Side-chain choices in a nanobody against a biotin carboxyl carrier protein

A surface that mixes exposed hydrophobic side chains with charged ones poses a chemical problem: a binder must cover the former without depriving the latter of water or polar partners. The target here, the 3-methylcrotonyl-CoA carboxylase alpha subunit/acetyl-CoA carboxylase biotin carboxyl carrier protein of Tepidiforma, presented such a site, with methionines and a lysine set among glutamates.

Target sequence, possibly a single domain: MPNELHSPMTGTIKEVLTRPGDHIEPGRELFVVESMKMELPIEAEVAGTVAEVLVSAGERVEQGQPLLRLA

Starting nanobody sequence: EVQLVESGGGLVQPGGSLRLSCAASGRTFSDLVFAWYRQAPGKGRELVAGIFSETDAEYADSVKGRFTISRDNAKNTLYLQMNSLRPEDTAVYYCVALEARRDGDYYVAPSGSSYWGQGTLVTVSS

The predicted pose of the binder on its target:
Amino acid sequence: MPNELHSPMTGTIKEVLTRPGDHIEPGRELFVVESMKMELPIEAEVAGTVAEVLVSAGERVEQGQPLLRLA
Amino acid sequence: EVQLVESGGGLVQPGGSLRLSCAASGRTFSDLVFAWYRQAPGKGRELVAGIFSETDAEYADSVKGRFTISRDNAKNTLYLQMNSLRPEDTAVYYCVALEARRDGDYYVAPSGSSYWGQGTLVTVSS
């Protein structure tokens, strides 16, 4: 749980907008998820450097699933 | 620019009800898509419900049948009626507005188009 961003929703990853090595700040859009009739951004909640991206475009995710890990 | 202010949070016993309100200002309320998110202590944010038109709303499985999202365009106010509350519903609840555009059968929110309130705390505990 620490240093991870978790999906706020069940859906399908449409875009991955970050990569290992990126510096991110709260509000930075990191993923786009298709859920229901919407394409919704998933935004950074804290500042940090991305260590690992755990999902790829096209992948189905569940609410609460880790999407990336911070260094 | 949109400003959002949540209210209606508080302490309630399991099985109880609360109604959250979100007052919106800054843009025409009817042009926006709204959602409620929540964040429990030590956990990530969770999408709870979204409302896309006066009659088109969706809910997370965890709250379906218990929560109702609605909007009053005349009062520029979004509501979340929460019934049959459980301890796991304890969280800070955030109102979120999106400048989403319809694209065929989907609503697409451009980058930087989301606006968040400061949150209102709901505690469900005996």

All structures and binding outcomes below were computational estimates, and none was measured.

In the starting model, the nanobody's third complementarity-determining region (CDR3) ran along the target strand containing E39. CDR2 met target M36, K37 and M38, while the framework reached target P8, M9, E45 and Q63. All substitutions were made in the nanobody, each time in the best design so far.

The first design, Y107F in CDR3, ranked about level with the start. Both residues formed backbone-to-backbone hydrogen bonds with target K37 and E39, a pairing that needed no tyrosine hydroxyl. The substitution was not kept.

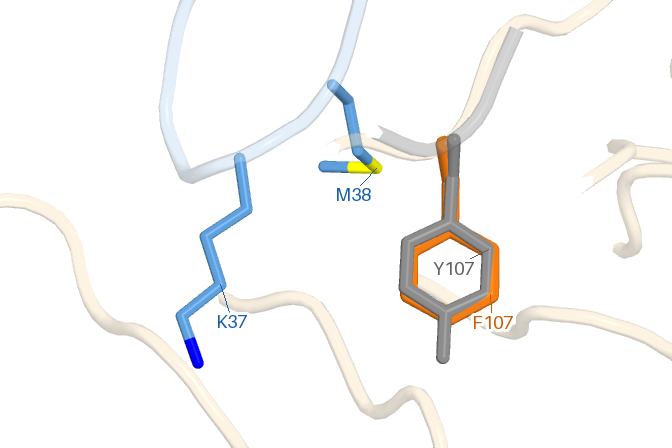
Y107F beside target K37 and M38, with the old side chain gray, the new one orange and target residues blue. These views use one predicted model apiece and draw its polar contacts as dashes; the discussion ignores those that don't recur across predictions.

G112Y brought a large predicted loss. The glycine backbone had hydrogen-bonded to target E29, but the variant could not be placed reliably. A bulky ring may have lacked room, or the loop may have needed glycine's flexibility.

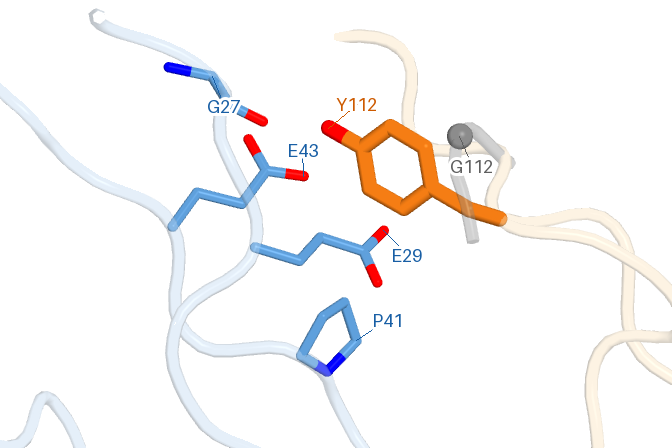
G112Y laid onto the earlier pose, near target G27, E29, P41 and E43.

With Y107I, predicted affinity hardly moved. Isoleucine preserved the backbone pairing and added contact with target M38, while binder D56 lost its salt bridge to target K37. These changes may have offset each other, and the start remained the best design so far.

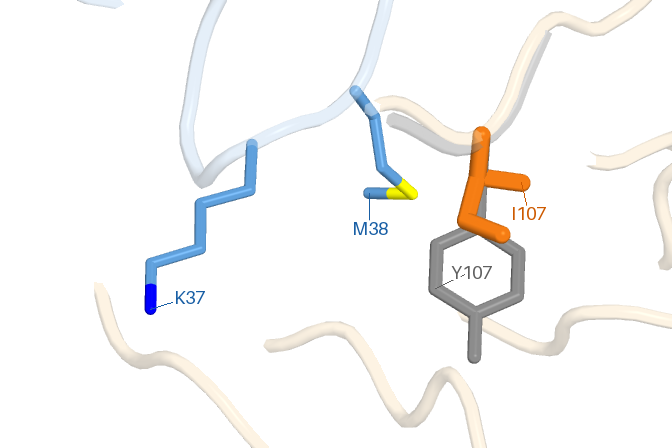
Y107I beside target K37 and M38.

Y107K and S114Y together came out behind in the prediction. Binder Y107 had paired with the target backbone, and S114 had hydrogen-bonded to target E43. Without a dependable model of the new complex, the effect of the added charge could not be separated from that of the added ring.

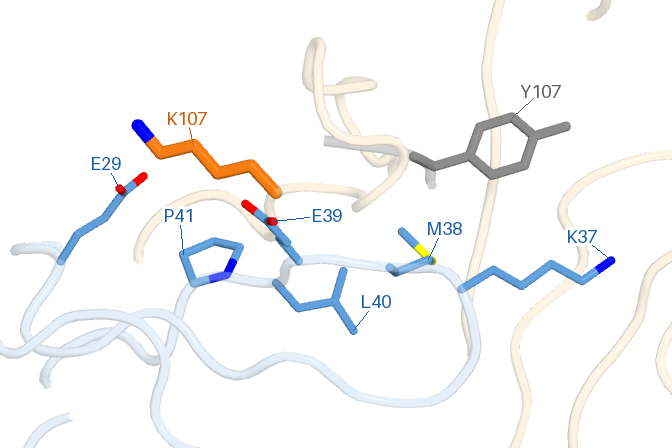
Y107K laid onto the earlier pose, near target K37, M38 and E39.

Y107V left the ranking essentially unchanged and was not retained. The backbone bonds to target K37 and E39 survived, although binder Q39 and R45 lost hydrogen bonds to target E45 and binder D56 lost its salt bridge. Position 107 appeared to contribute chiefly through its main chain.

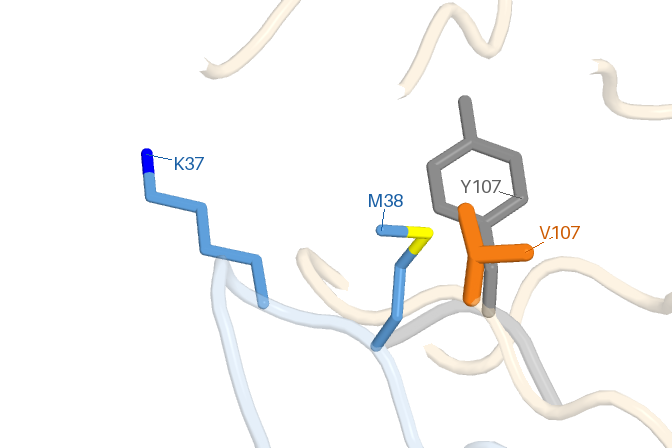
Y107V beside target K37 and M38.

Combining F52Y in CDR2 with Y107F made predicted affinity fall sharply. Binder F52 had rested against target M38, and the variant's placement was uncertain. Since Y107F alone had been neutral, suspicion fell on the new hydroxyl at position 52 or on the combination.

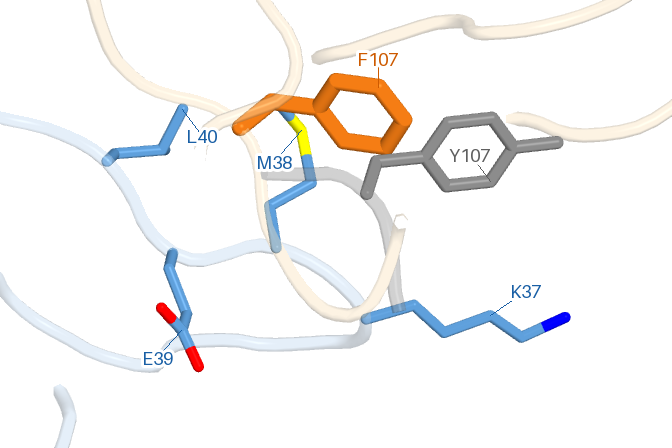
Y107F laid onto the earlier pose, near target K37, M38, E39 and L40.

The design carrying L98V and V108T ranked lower than the start. Binder L98 had touched target L40, and binder V108 had lain against target E39. Shortening one side chain and making the other polar could both have weakened packing, but the new model was too uncertain to tell.

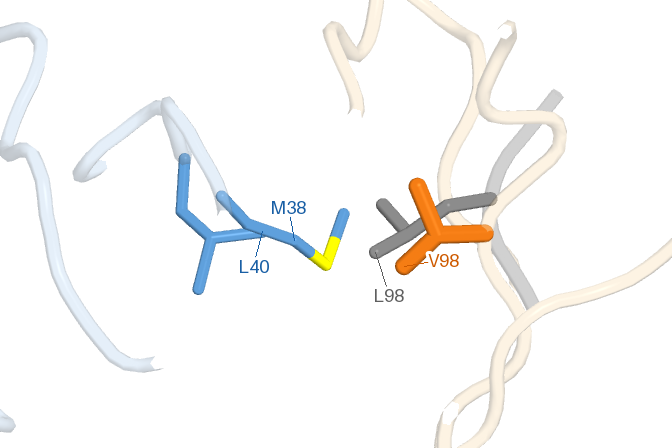
L98V near target M38 and L40.

S111H produced neither a predicted gain nor a loss. Serine's hydrogen bond to target E29 gave way to packing of histidine against the same glutamate, perhaps an even exchange. The starting sequence again went forward.

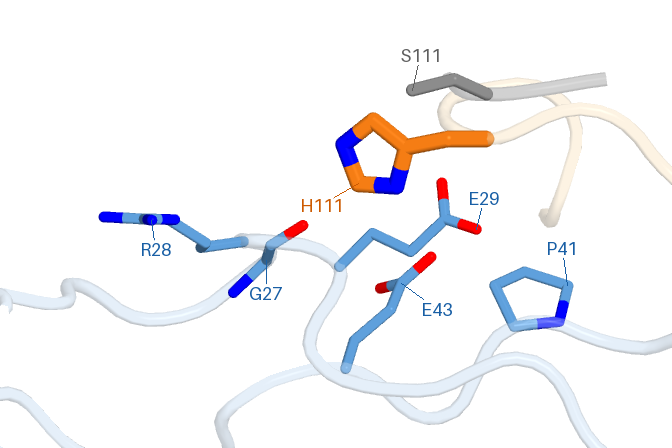
S111H near target E29, P41 and E43.

Y106L came out ahead in the prediction. Tyrosine had hydrogen-bonded to target E34 and lain against E34 and K37. Leucine gave up that bond but kept both packing contacts and reached target E39, while binder F52 and E58 gained contact with target K37. Glutamate and lysine have hydrocarbon stems beneath their charged tips, and leucine may have fitted among these better than a rigid ring. This became the best design so far.

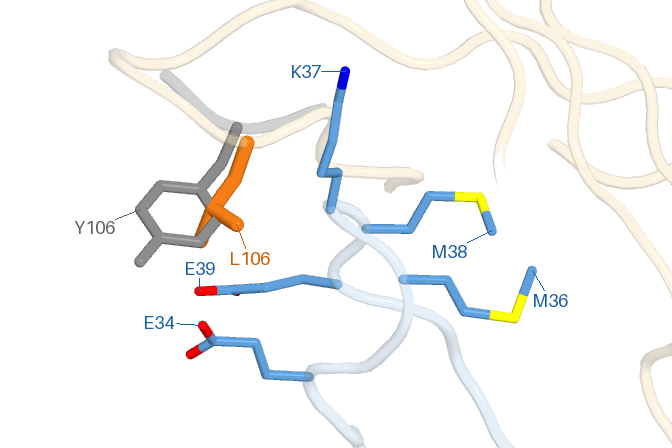
Y106L among target E34, K37 and E39.

Adding V108T to that design lowered predicted affinity. Valine had sat against target E39, whereas threonine only grazed it. The two are nearly the same shape, so replacing a methyl group with a hydroxyl probably spoiled a nonpolar contact with the glutamate's stem.

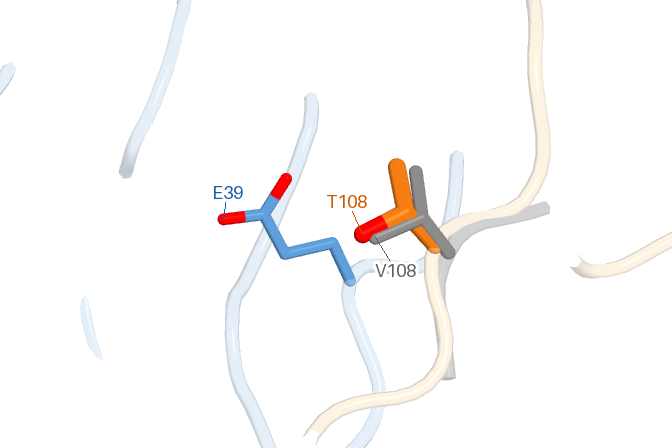
V108T beside target E39.

E58L with D105E ranked far below the best design so far. Binder E58 had contacted target M36 and K37 and formed a salt bridge with the lysine, which binder D105 scarcely reached. Leucine could not supply that bridge, but with two changes and no trustworthy pose, the cause remained open.

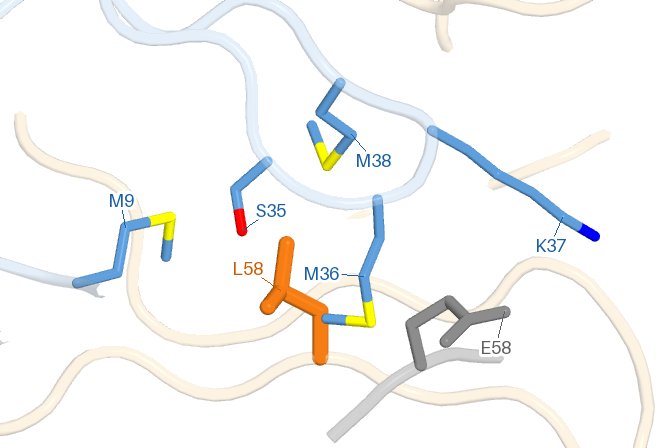
E58L near target M9, M36, K37 and M38.

V33I in CDR1 and A109V in CDR3 together gave a large predicted gain. Isoleucine settled against target M38, which the shorter valine had only brushed. Binder V109 kept alanine's backbone bond to target E39 and added contact with target L40 and P41, although binder L98 lost touch with L40. Further along, binder S111 and the G112 backbone gained hydrogen bonds to target E43. Both substitutions plausibly filled space beside hydrophobic groups, but neither was tested alone. They joined Y106L in the best design so far.

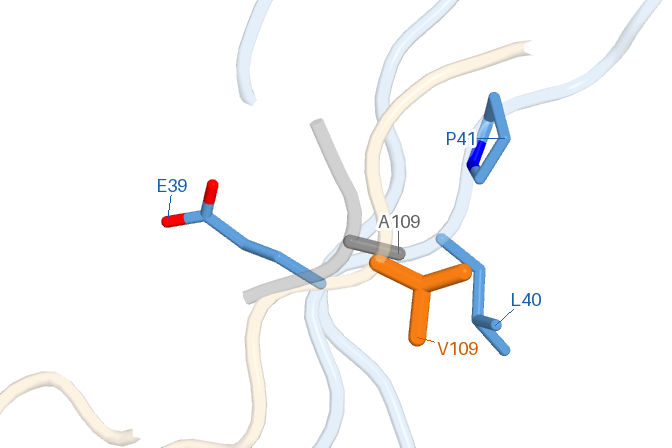
A109V beside target E39, L40 and P41.

On this background, E58M came out behind in the prediction. Glutamate had lain along target M36 and K37, while methionine turned to target M38. Binder I33 lost its contact with M38, and binder L47 its contact with M36, suggesting that the new side chain disturbed its neighbours' packing.

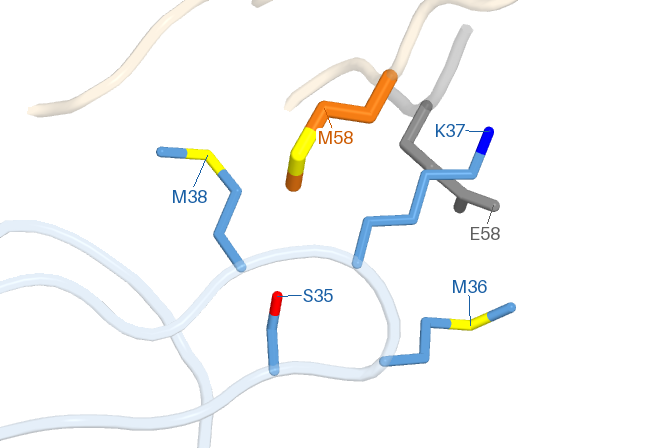
E58M near target M36, K37 and M38.

F52Y, now tried alone, ranked about the same as the best design so far and was not kept. The ring stayed against target K37 and M38, and its hydroxyl bonded to the backbone of target M36. That bond may only have repaid the cost of removing water. The contacts did not explain the earlier loss alongside Y107F, which occurred on a different background.

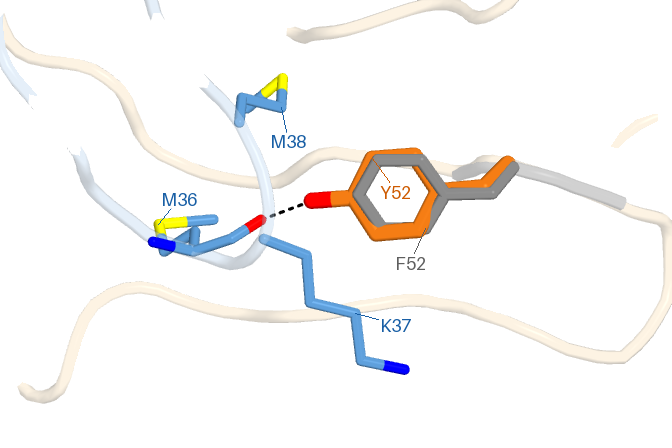
F52Y beside target M36, K37 and M38.

Predicted affinity fell steeply with G50K in CDR2. Glycine had made only glancing contact with target M36, whereas lysine bonded to the backbone of target S35 and touched M38. However, binder L47, E58 and S111 lost packing against target M36, K37 and E29, respectively. Accommodating a long, charged side chain probably cost more than its contacts returned.

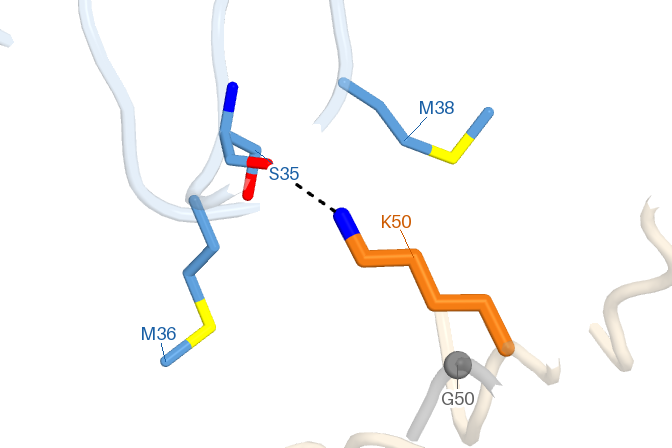
G50K near target S35, M36 and M38.

The pair D105E and S111Q gave a large predicted loss. Position 105 remained at the fringe of target K37. Glutamine hydrogen-bonded to target E29 in place of serine's bond to E43, while binder G112 lost its own bond to E43 and binder V109 left target P41. Disruption of this stretch of CDR3 was a plausible cause, although D105E, present in two large losses, could not be cleared.

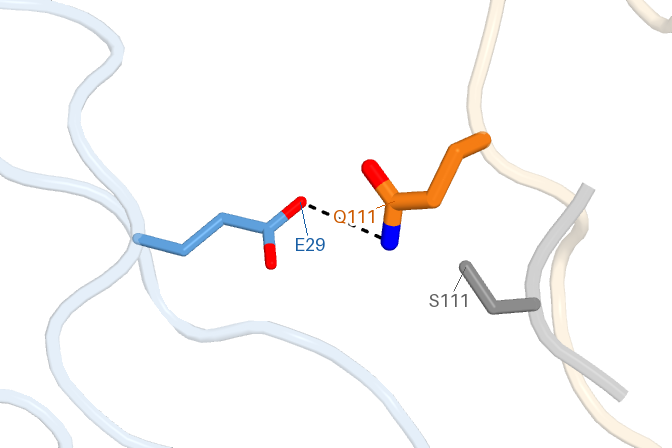
S111Q beside target E29, with the old binder laid onto the new pose.

E58T with D105N held level in the prediction and was not carried forward. Threonine kept contact with target M36 but not K37, asparagine stayed peripheral, and binder I33 lost contact with target M38. A negative charge at position 58 thus seemed dispensable in this pairing, and the lost I33 contact alone was unlikely to explain the E58M result.

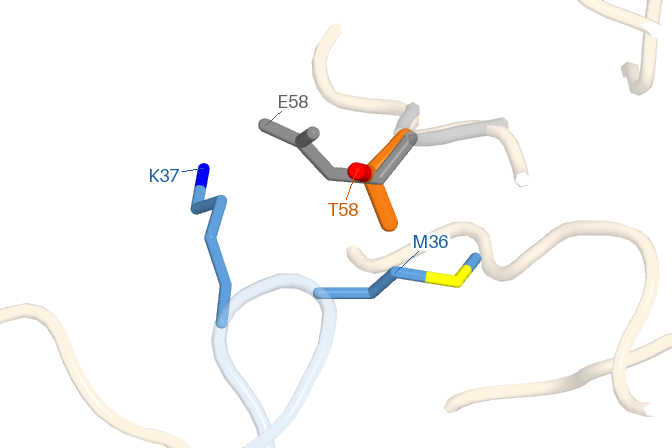
E58T beside target M36 and K37.

L106K with G112I ranked lower than the best design so far. Lysine formed salt bridges with target E34 and E39, but approached the like charge of target K14 and gave up leucine's packing against E34 and K37. Isoleucine touched target P41 and E43, while glycine's backbone bond to E43 vanished and binder V109 lost contact with P41. Either exchange could have outweighed the new salt bridges.

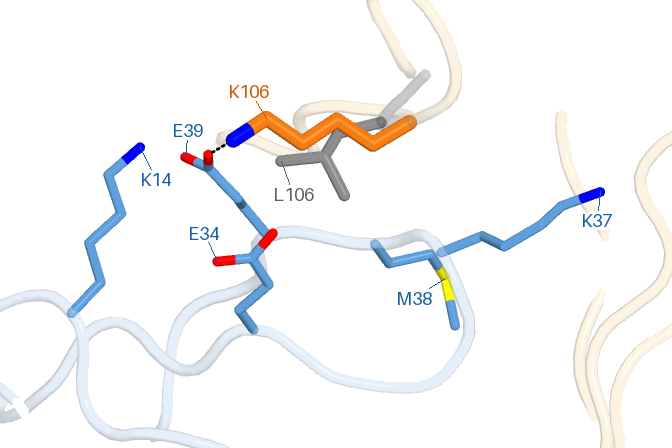
L106K among target K14, E34, K37 and E39.

The best design overall therefore carried V33I, Y106L and A109V. It ranked far above the start in the prediction, with a confidently modelled interface.

Its sequence: EVQLVESGGGLVQPGGSLRLSCAASGRTFSDLIFAWYRQAPGKGRELVAGIFSETDAEYADSVKGRFTISRDNAKNTLYLQMNSLRPEDTAVYYCVALEARRDGDLYVVPSGSSYWGQGTLVTVSS

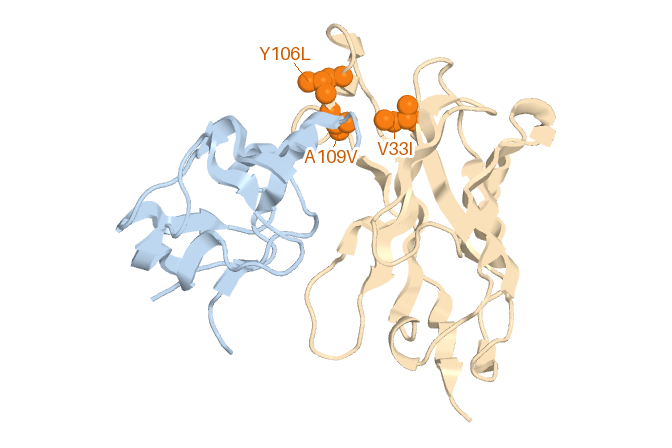
The whole final complex, with the target pale blue, the binder pale orange and the side chains of V33I, Y106L and A109V as orange spheres.

For this target, the predictions favored backbone pairing flanked by nonpolar side chains of moderate size. Binder positions 107 and 109 supplied the pairing with target K37 and E39, and 107 accepted tyrosine, phenylalanine, isoleucine or valine. Leucine at 106 and valine at 108 suited the charged target residues there, probably by covering their stems. Binder I33 and V109, favored as a pair, covered target M38, L40 and P41. Around target M36 and K37, the favored binder had an aromatic ring at 52 and glutamate at 58, with threonine tolerated alongside D105N. Binder L47 and D56, never varied, added packing and a salt bridge, while the small S111 and G112 hydrogen-bonded to target E43.

The predictions disfavored large replacements for binder glycines 50 and 112, threonine at 108 and methionine at 58. Designs that added lysine all ranked lower despite the acidic site, although only G50K tested this alone. New polar bonds brought no predicted advantage where existing packing was lost with them.